A binder for this site on a bacterial DUF4160 domain-containing protein has to satisfy several kinds of chemistry at once. A strand offers backbone groups for hydrogen bonding, a loop and helix present small nonpolar residues, and charged side chains lie around them. Covering a polar group costs it its water, so the binder generally has to supply a partner in return.

The target sequence: MPTVLRVGRFRFYFFSNERQEPPHIHVKAAEDQAKFWLDPLVLAANYGFAARELNEIEQIIVEHQTELLEAWHDYFSQT

The starting binder, an antibody Fv: VH: QVQLVQSGAEVKKPGSSVKVSCKASGYTFTDGLISWVRQAPGQGLEYLGYINPGLGATNYNEKFKGRVTITADKSTSTAYMELSSLRSEDTAVYYCARVPYDYLPPDWEYVWGQGTMVTVSS VL: DVVMTQSPLSLPVTLGQPASISCRSSQSLVHLGSNQGLNWFQQRPGQSPRRLIYKASNRASGVPDRFSGSGSGTDFTLKISRVEAEDVGVYYCMQDYDKPYTFGQGTKLEIK

Predicted structure:
């Protein structure tokens, strides 16, 4: 599970076995996790984040969306 | 069907502890948070905290700091809430609730247990 | 903690008439993004609560379309377009925007 981005307490990563899904990103902070689709940006699952935290994560993803999409395609194109 | 069944009513003395159980069925136990909420007689609802049964991670309302402990037993699909150092103002109905992880139907349904009356009196 | 304030606290309504319940938060429940941390719950007499509305305006599964939620930021409204006898109970707003999650005081809806 490669880490793609770290911003503050949030760690963004892929699972290596999700090649066949649309582009997405997982995020973790302490006890909480979530999954977001990247194109378009939509929350897929939330494992304990409050709405304020989800909005912070959304803002980070928007600011880095091109980078995250490029990282997704680069990761799954090499395997 | 998703169902949460709680343990029976309890009568406790001030200073003691109570442990309420919440048995889940009709879904994969690790596919939702278990939250705990209480309601004093004639009063509104008050949030206590939650457990992520898959990770064992917990989050508590700071108001109950040091008095509330939430646990889960995956082998029995049962969550527990323990409240210590009981006071008369802890007299309430205690509810567990399943908060699903997914925001897609049908897996995002919020389901509540039937409630457990805890009476604290001297 | 975020304080949730409901009004009115008691709401007598004639059958078939609309009802409106207001909820105000002590801080905004939205910050740049799609997630408004505002929910509405119904508790019928002698029953456990059930969720009616999430993210301020989305009806939960199985909730009749006579229920609707609106509002943004700090001011939220639950509306019932035509009150039925089964709607008697207490209605709570709840914020899941910031931990710990908090409820409004409740609004008791009665048929007059």

All structures and binding effects here are computed, and none has been tested by experiment. Numbering is sequential along each chain. Binder residues are marked heavy or light, and unmarked residues belong to the target. Each design is made from the parent sequence, meaning the best one so far, and is compared with it.

At the start, CDR-H3 lies against the strand around Asn46, and CDR-H2 meets Glu31 and Asp32. CDR-L3 covers Ala50 and the beginning of the helix, while CDR-L1 reaches Asn55 and Glu58 farther along.

Q: What does light Tyr101His do in CDR-L3?

A: Predicted affinity decreases sharply. The tyrosine rests against Ala50, and with histidine the binder can no longer be placed reliably on the target. A smaller, more polar ring may cover that methyl group poorly. Tyrosine stays.

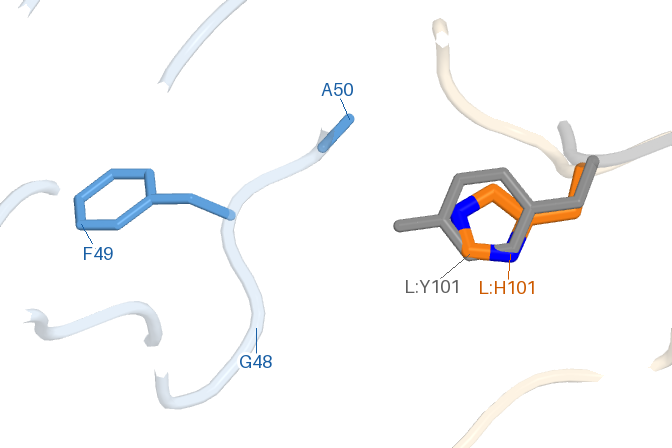
Light Tyr101His beside Gly48, Phe49 and Ala50, with the old side chain gray, the new one orange and target residues blue. The close-ups each come from a single predicted structure, whose polar contacts are dashed; the text goes by what most predictions agree on, which may be fewer bonds.

Q: How does heavy Tyr101Val fare in CDR-H3?

A: It is strongly favored by the calculation and becomes the parent sequence. Valine keeps the backbone hydrogen bond to Asn46 and the contact with Tyr47, and adds packing against Asn46. Heavy Leu33 now reaches Tyr47 too. A compact, beta-branched residue suits an extended backbone and may let the surfaces settle closer.

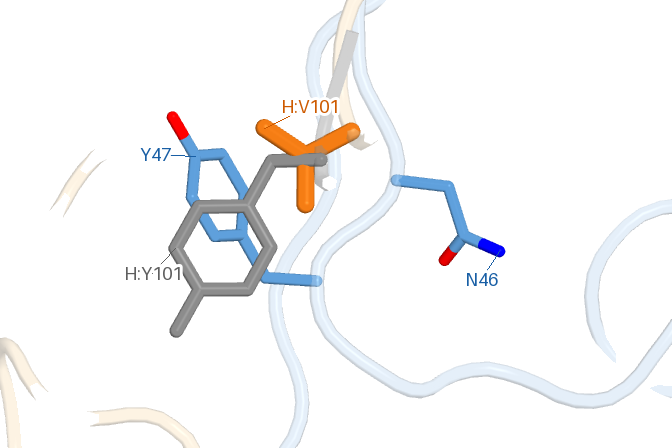
Heavy Tyr101Val with Asn46 and Tyr47.

Q: And heavy Val101Phe at the same position?

A: This is predicted to be severely damaging, so valine remains. Its fit against Asn46 and Tyr47 gives way to a complex too uncertain to interpret. Both aromatic residues trail valine by far, which suggests limited room for a ring.

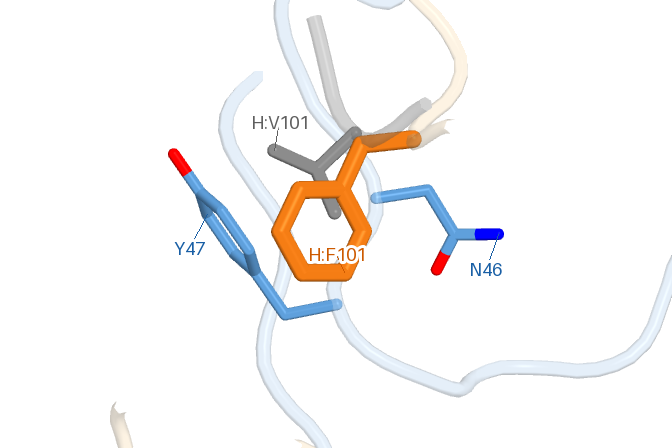
Heavy Val101Phe with Asn46 and Tyr47.

Q: What follows from heavy Tyr103Phe, farther along CDR-H3?

A: Predicted affinity is about the same, and the parent sequence stands. Tyrosine lies against Leu43, whereas phenylalanine finds no lasting contact. Heavy Val101 loses its backbone bond to Asn46, but light Lys99 picks up a salt bridge to Glu53, also seen in the starting design. These shifts may offset each other.

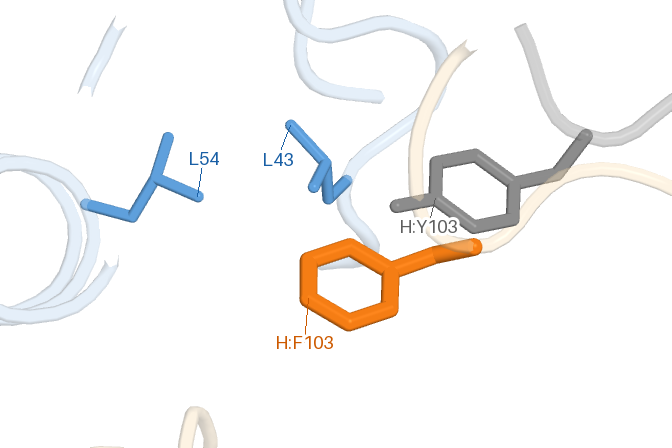
Heavy Tyr103Phe near Leu43 and Leu54, with the old binder overlaid on the new pose.

Q: What does one extra carbon do in heavy Val101Ile?

A: It is predicted to be tolerated, without a gain, so valine is kept. Isoleucine preserves the backbone bond to Asn46 and the packing on Tyr47, though not the packing on Asn46. The position appears to suit either beta-branched aliphatic residue.

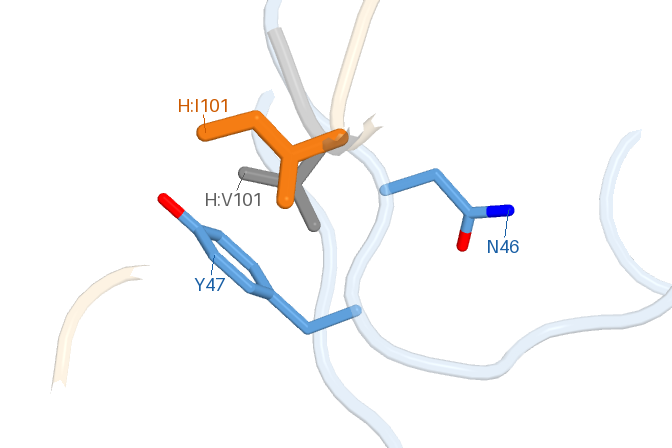
Heavy Val101Ile with Asn46 and Tyr47.

Q: What happens when heavy Asp31Val removes a charge from CDR-H1?

A: The mutation is computed to be neutral and is not carried forward. Both residues only graze Tyr47, probably too lightly for their different chemistry to matter.

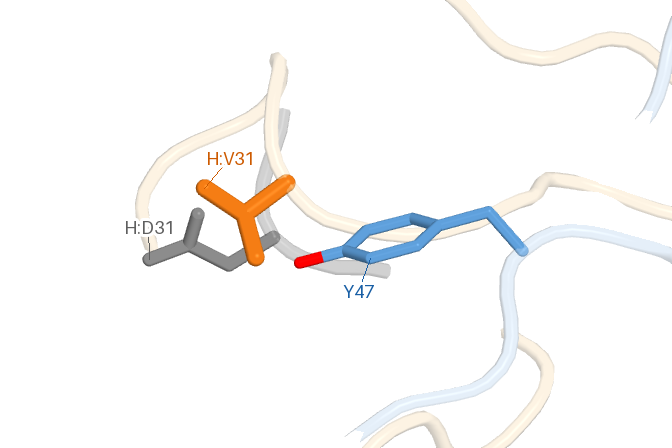
Heavy Asp31Val beside Tyr47.

Q: How does CDR-L1 respond to light Ser34Lys?

A: Predicted affinity holds level, and serine stays. Serine hydrogen-bonds to Glu58 through both backbone and side chain, while lysine merely brushes Asn55. The bond from heavy Tyr50 to Gly48 and the packing of light Asn35 on Ala51 also go, as heavy Tyr103 gains contact with Ala44. The contacts do not explain why these losses cost so little.

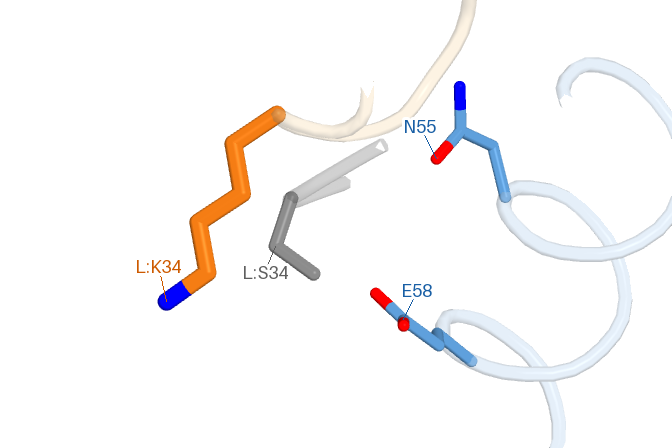
Light Ser34Lys with Asn55 and Glu58.

Q: What about light Ser34Arg?

A: It too is predicted to be tolerated, leaving the parent sequence unchanged. Arginine gives up the bonds to Glu58 for a glancing contact with Asn55, and light Asn35 again leaves Ala51. Neither positive residue forms a salt bridge with Glu58, a reminder that nearby opposite charges need not pair.

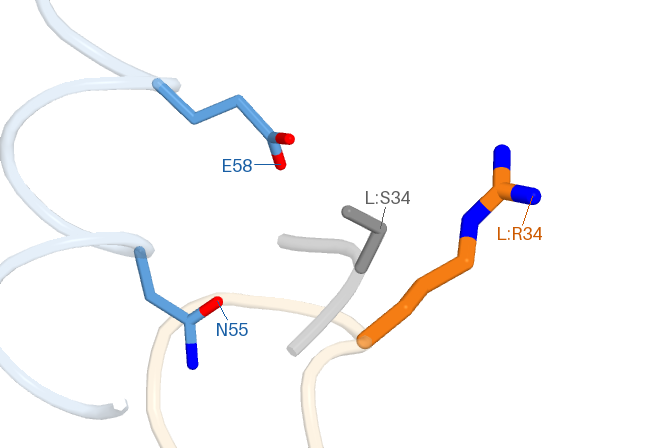
Light Ser34Arg with Asn55 and Glu58.

Q: What comes of lengthening a CDR-H3 acid with heavy Asp102Glu?

A: Predicted affinity increases, and the mutation joins the parent sequence. Aspartate skims Ala44 and Ala45, and glutamate extends that light contact to Tyr47. Next door, heavy Tyr103 gains packing on Ala44. The benefit may be indirect, arising from how the loop sits along the strand.

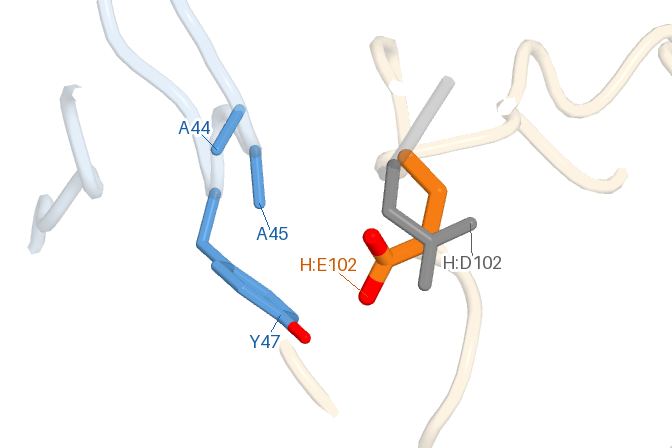
Heavy Asp102Glu with Ala44, Ala45 and Tyr47.

Q: How does heavy Trp108Asn, also in CDR-H3, compare?

A: The calculation has no clear preference, so tryptophan is retained. Neither residue holds a contact with the target, which may be why so large a change matters little. Heavy Asn59 loses its hydrogen bond to Glu31 at no evident cost.

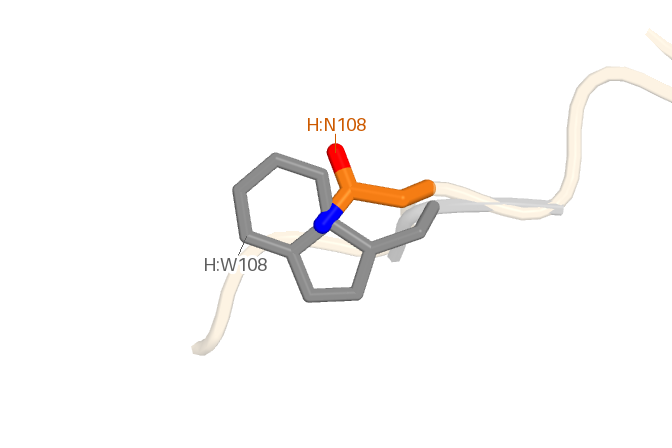
Heavy Trp108Asn, with no target residue close enough to be drawn.

Q: What is the joint effect of heavy Leu55Glu in CDR-H2 and light His31Phe/Gly37Ala in CDR-L1?

A: The combination is predicted to be advantageous, and all three are carried forward. Heavy Leu55 leaned on Gln33, whereas glutamate hydrogen-bonds to it and forms a salt bridge with Lys28. Light Phe31 trades the histidine's backbone bond to Asn55 for nonpolar packing on Ala51 and Leu54. Light Ala37, like the glycine, hardly reaches Ala51.

The surrounding contacts shift as well. Light Val30 gains a backbone bond to Asn55, light Leu32 leaves Gln59 for Leu43 and Leu54, and light Ser34 loses backbone bonds to Asn55 and Glu58. Charge pairing and nonpolar burial could both help, but no single mutation can be credited.

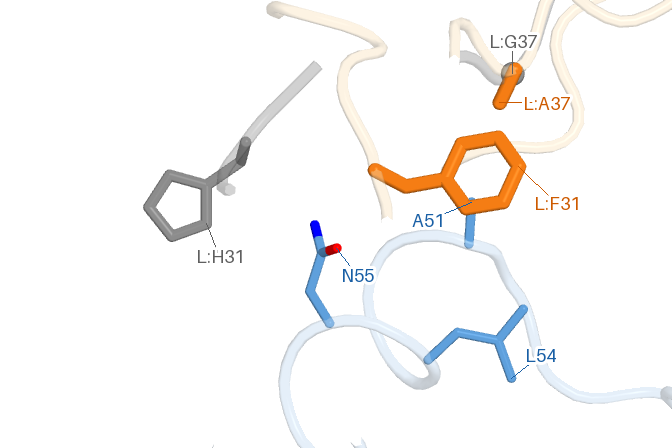
Light His31Phe/Gly37Ala near Ala51, Leu54 and Asn55, with the old binder overlaid on the new pose.

Q: Where does light Ala37Phe lead?

A: It is computed to be highly unfavorable, and alanine stays. Alanine sits at the fringe of Ala51, and phenylalanine yields no dependable binding arrangement. Since glycine and alanine both fit, crowding by the ring is a plausible cause.

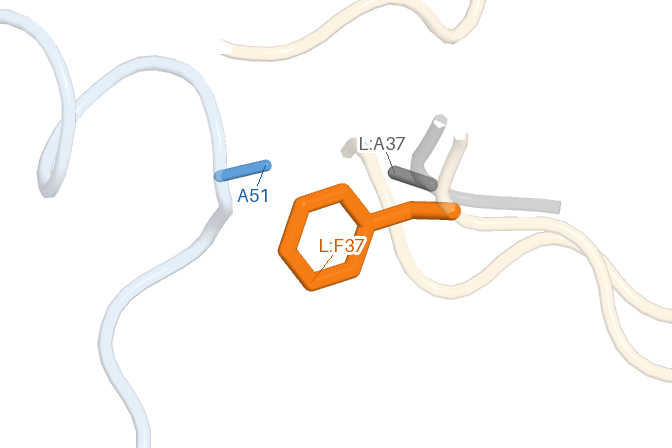
Light Ala37Phe beside Ala51.

Q: How does heavy Tyr50Phe in CDR-H2 fare together with light Phe31Leu/Leu32Asp?

A: Predicted affinity decreases steeply, and the design is set aside. Without its hydroxyl, heavy Phe50 still touches Gly48 but cannot hydrogen-bond to Asp32 or the Gly48 backbone. Light Leu31 keeps Ala51 and exchanges Leu54 for Asn55. Light Asp32 retains the backbone bond to Asn55 and bonds to Gln59, but gives up packing on Leu43, Leu54 and Glu58.

Elsewhere, heavy Leu104 loses its hold on Val42 and Ala44, and light Val30 its bond to Asn55. Lost hydrogen bonds and a charge near nonpolar surface may both contribute, in shares this design cannot separate.

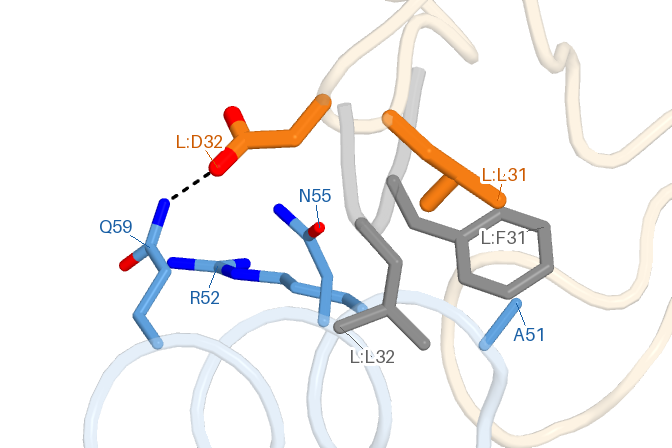
Light Phe31Leu/Leu32Asp near Ala51, Arg52, Asn55 and Gln59, with the old binder overlaid on the new pose.

Q: What does light Tyr97Ile change in CDR-L3?

A: Predicted affinity is essentially unchanged, so tyrosine remains. Isoleucine still lies against Ala51 and Arg52 and keeps the backbone bond to Arg52, though not the one to Ala51. Light Gln27 adds a hydrogen bond to Arg52, and light Lys99 a salt bridge to Glu31. The ring seems dispensable here.

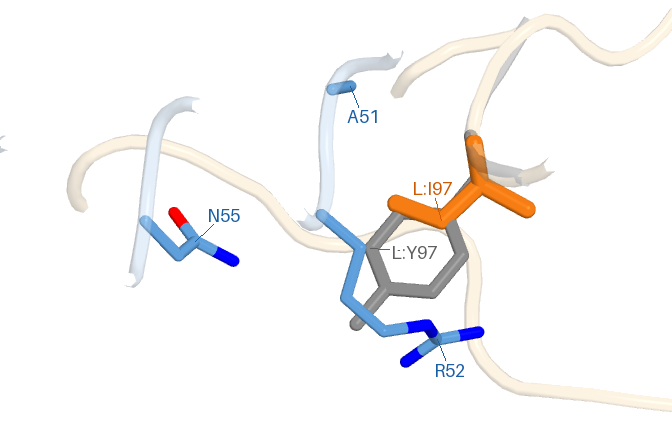
Light Tyr97Ile with Ala51, Arg52 and Asn55.

Q: And the same exchange in CDR-H3, heavy Tyr103Ile?

A: It is predicted to be tolerated but does not displace the parent sequence. Both residues bond to the Ala44 backbone and cover Leu43 and Ala45, with isoleucine packing on Ala44 in place of Asn46. Several sizable hydrophobic side chains apparently serve.

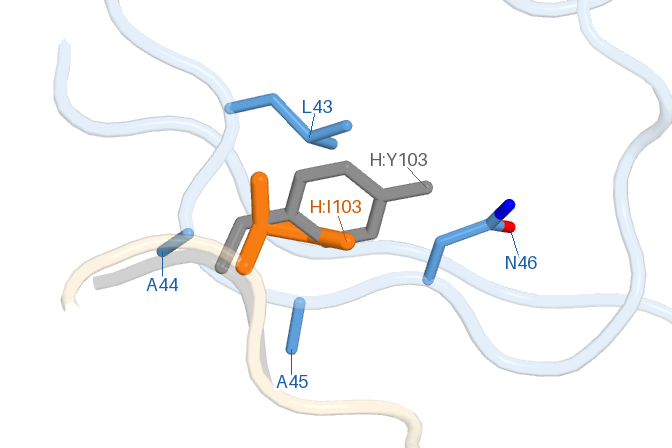
Heavy Tyr103Ile with Leu43, Ala44, Ala45 and Asn46.

Q: What results from heavy Thr30Arg/Leu33Phe in CDR-H1 with light Lys99Asn in CDR-L3?

A: The set is disfavored by the calculation and dropped. Heavy Arg30 loses the threonine's faint contact with Tyr47, while heavy Phe33 keeps Tyr47 and adds Gly48. Light Lys99 had salt bridges to Asp32 and Glu53, a bond to the Gly48 backbone and packing on Ala50, but the short, neutral asparagine only brushes Ala50.

Heavy Tyr50 also stops packing on Gly48, and heavy Glu55 and heavy Val101 lose their bonds to Gln33 and Asn46, respectively. Removing the lysine is a likely cause, though it is not tested alone.

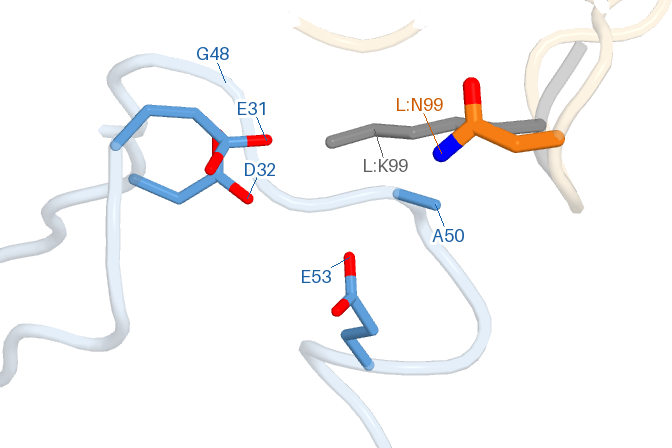
Light Lys99Asn with Glu31, Asp32, Gly48, Ala50 and Glu53.

Q: What about heavy Leu33Asp/Asn52Phe with light Phe31Tyr?

A: This design is computed to be unfavorable, and the parent sequence stands. Heavy Asp33 only skims Tyr47 and Gly48, where leucine packed on Tyr47. In CDR-H2, heavy Phe52 grazes Glu31 and Gln33 much as asparagine grazed Gln33 and Tyr47. Light Tyr31 still covers Ala51 and Leu54.

Heavy Tyr50 shifts its packing from Gly48 to Glu31, and heavy Val101 loses both its bond and its packing with Asn46. An acid may be a poor neighbor for the Tyr47 ring, but the other mutations could share the blame.

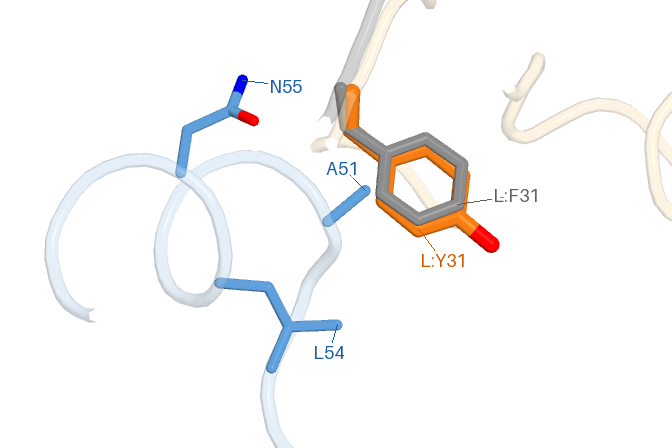
Light Phe31Tyr with Ala51, Leu54 and Asn55.

Q: What does heavy Leu104Met do in CDR-H3?

A: It is computed to be neutral, and leucine is kept. Methionine preserves the contact with Val42 and the backbone bond to Ala44, and adds packing on Ala44. Two nonpolar residues of similar size seem to do the same job.

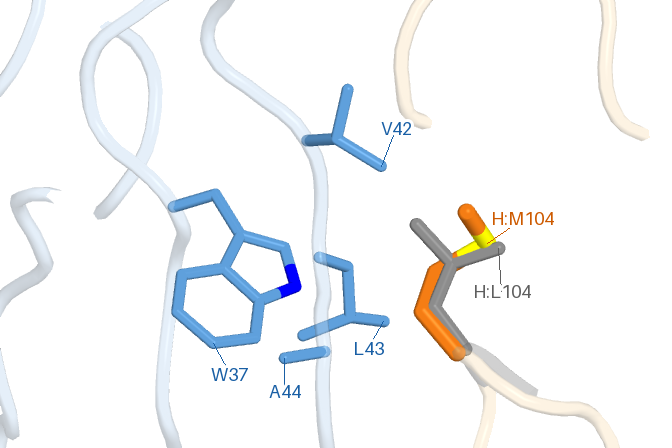
Heavy Leu104Met with Trp37, Val42, Leu43 and Ala44.

The best design overall carries heavy Leu55Glu/Tyr101Val/Asp102Glu and light His31Phe/Gly37Ala. The calculation favors it strongly over the start and models its interface with confidence.

Its sequence: VH: QVQLVQSGAEVKKPGSSVKVSCKASGYTFTDGLISWVRQAPGQGLEYLGYINPGEGATNYNEKFKGRVTITADKSTSTAYMELSSLRSEDTAVYYCARVPVEYLPPDWEYVWGQGTMVTVSS VL: DVVMTQSPLSLPVTLGQPASISCRSSQSLVFLGSNQALNWFQQRPGQSPRRLIYKASNRASGVPDRFSGSGSGTDFTLKISRVEAEDVGVYYCMQDYDKPYTFGQGTKLEIK

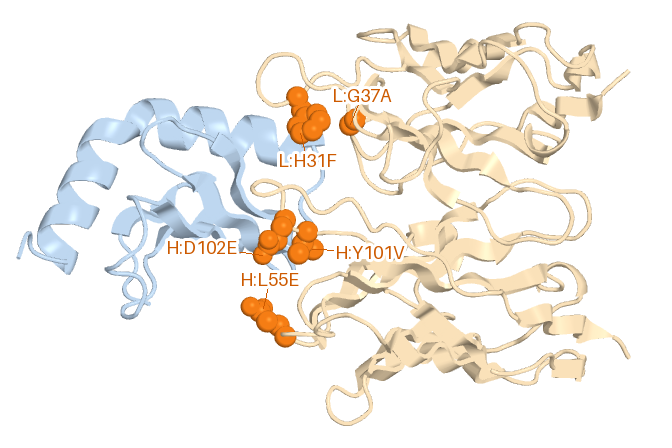
The whole final complex, with the target pale blue, the binder pale orange and side chains that differ from the start as orange spheres.

Along the target's strand, the predictions favor backbone pairing supported by nonpolar side chains. Heavy 101 bonds to Asn46 and does best as valine or isoleucine. Heavy 103 and 104 bond to Ala44 and accept more than one hydrophobic residue, while glutamate is preferred to aspartate at heavy 102. On the helix, the favored design covers Ala51 and Leu54 with light Phe31 and light Leu32. Light 96 and 97 supply backbone bonds, and light Asp98 pairs with Arg52.

Around the loops, the predictions favor light Tyr101 on Ala50. Evidence from combined mutations also supports heavy Leu33 on Tyr47, the heavy Tyr50 hydroxyl at Asp32, light Lys99 between Asp32 and Glu53, and heavy Glu55 beside Lys28. The clearest things to avoid are an aromatic ring at heavy 101, a bulky residue at light 37 and histidine at light 101. Less certainly, the predictions also argue against acids in place of the leucines at heavy 33 and light 32.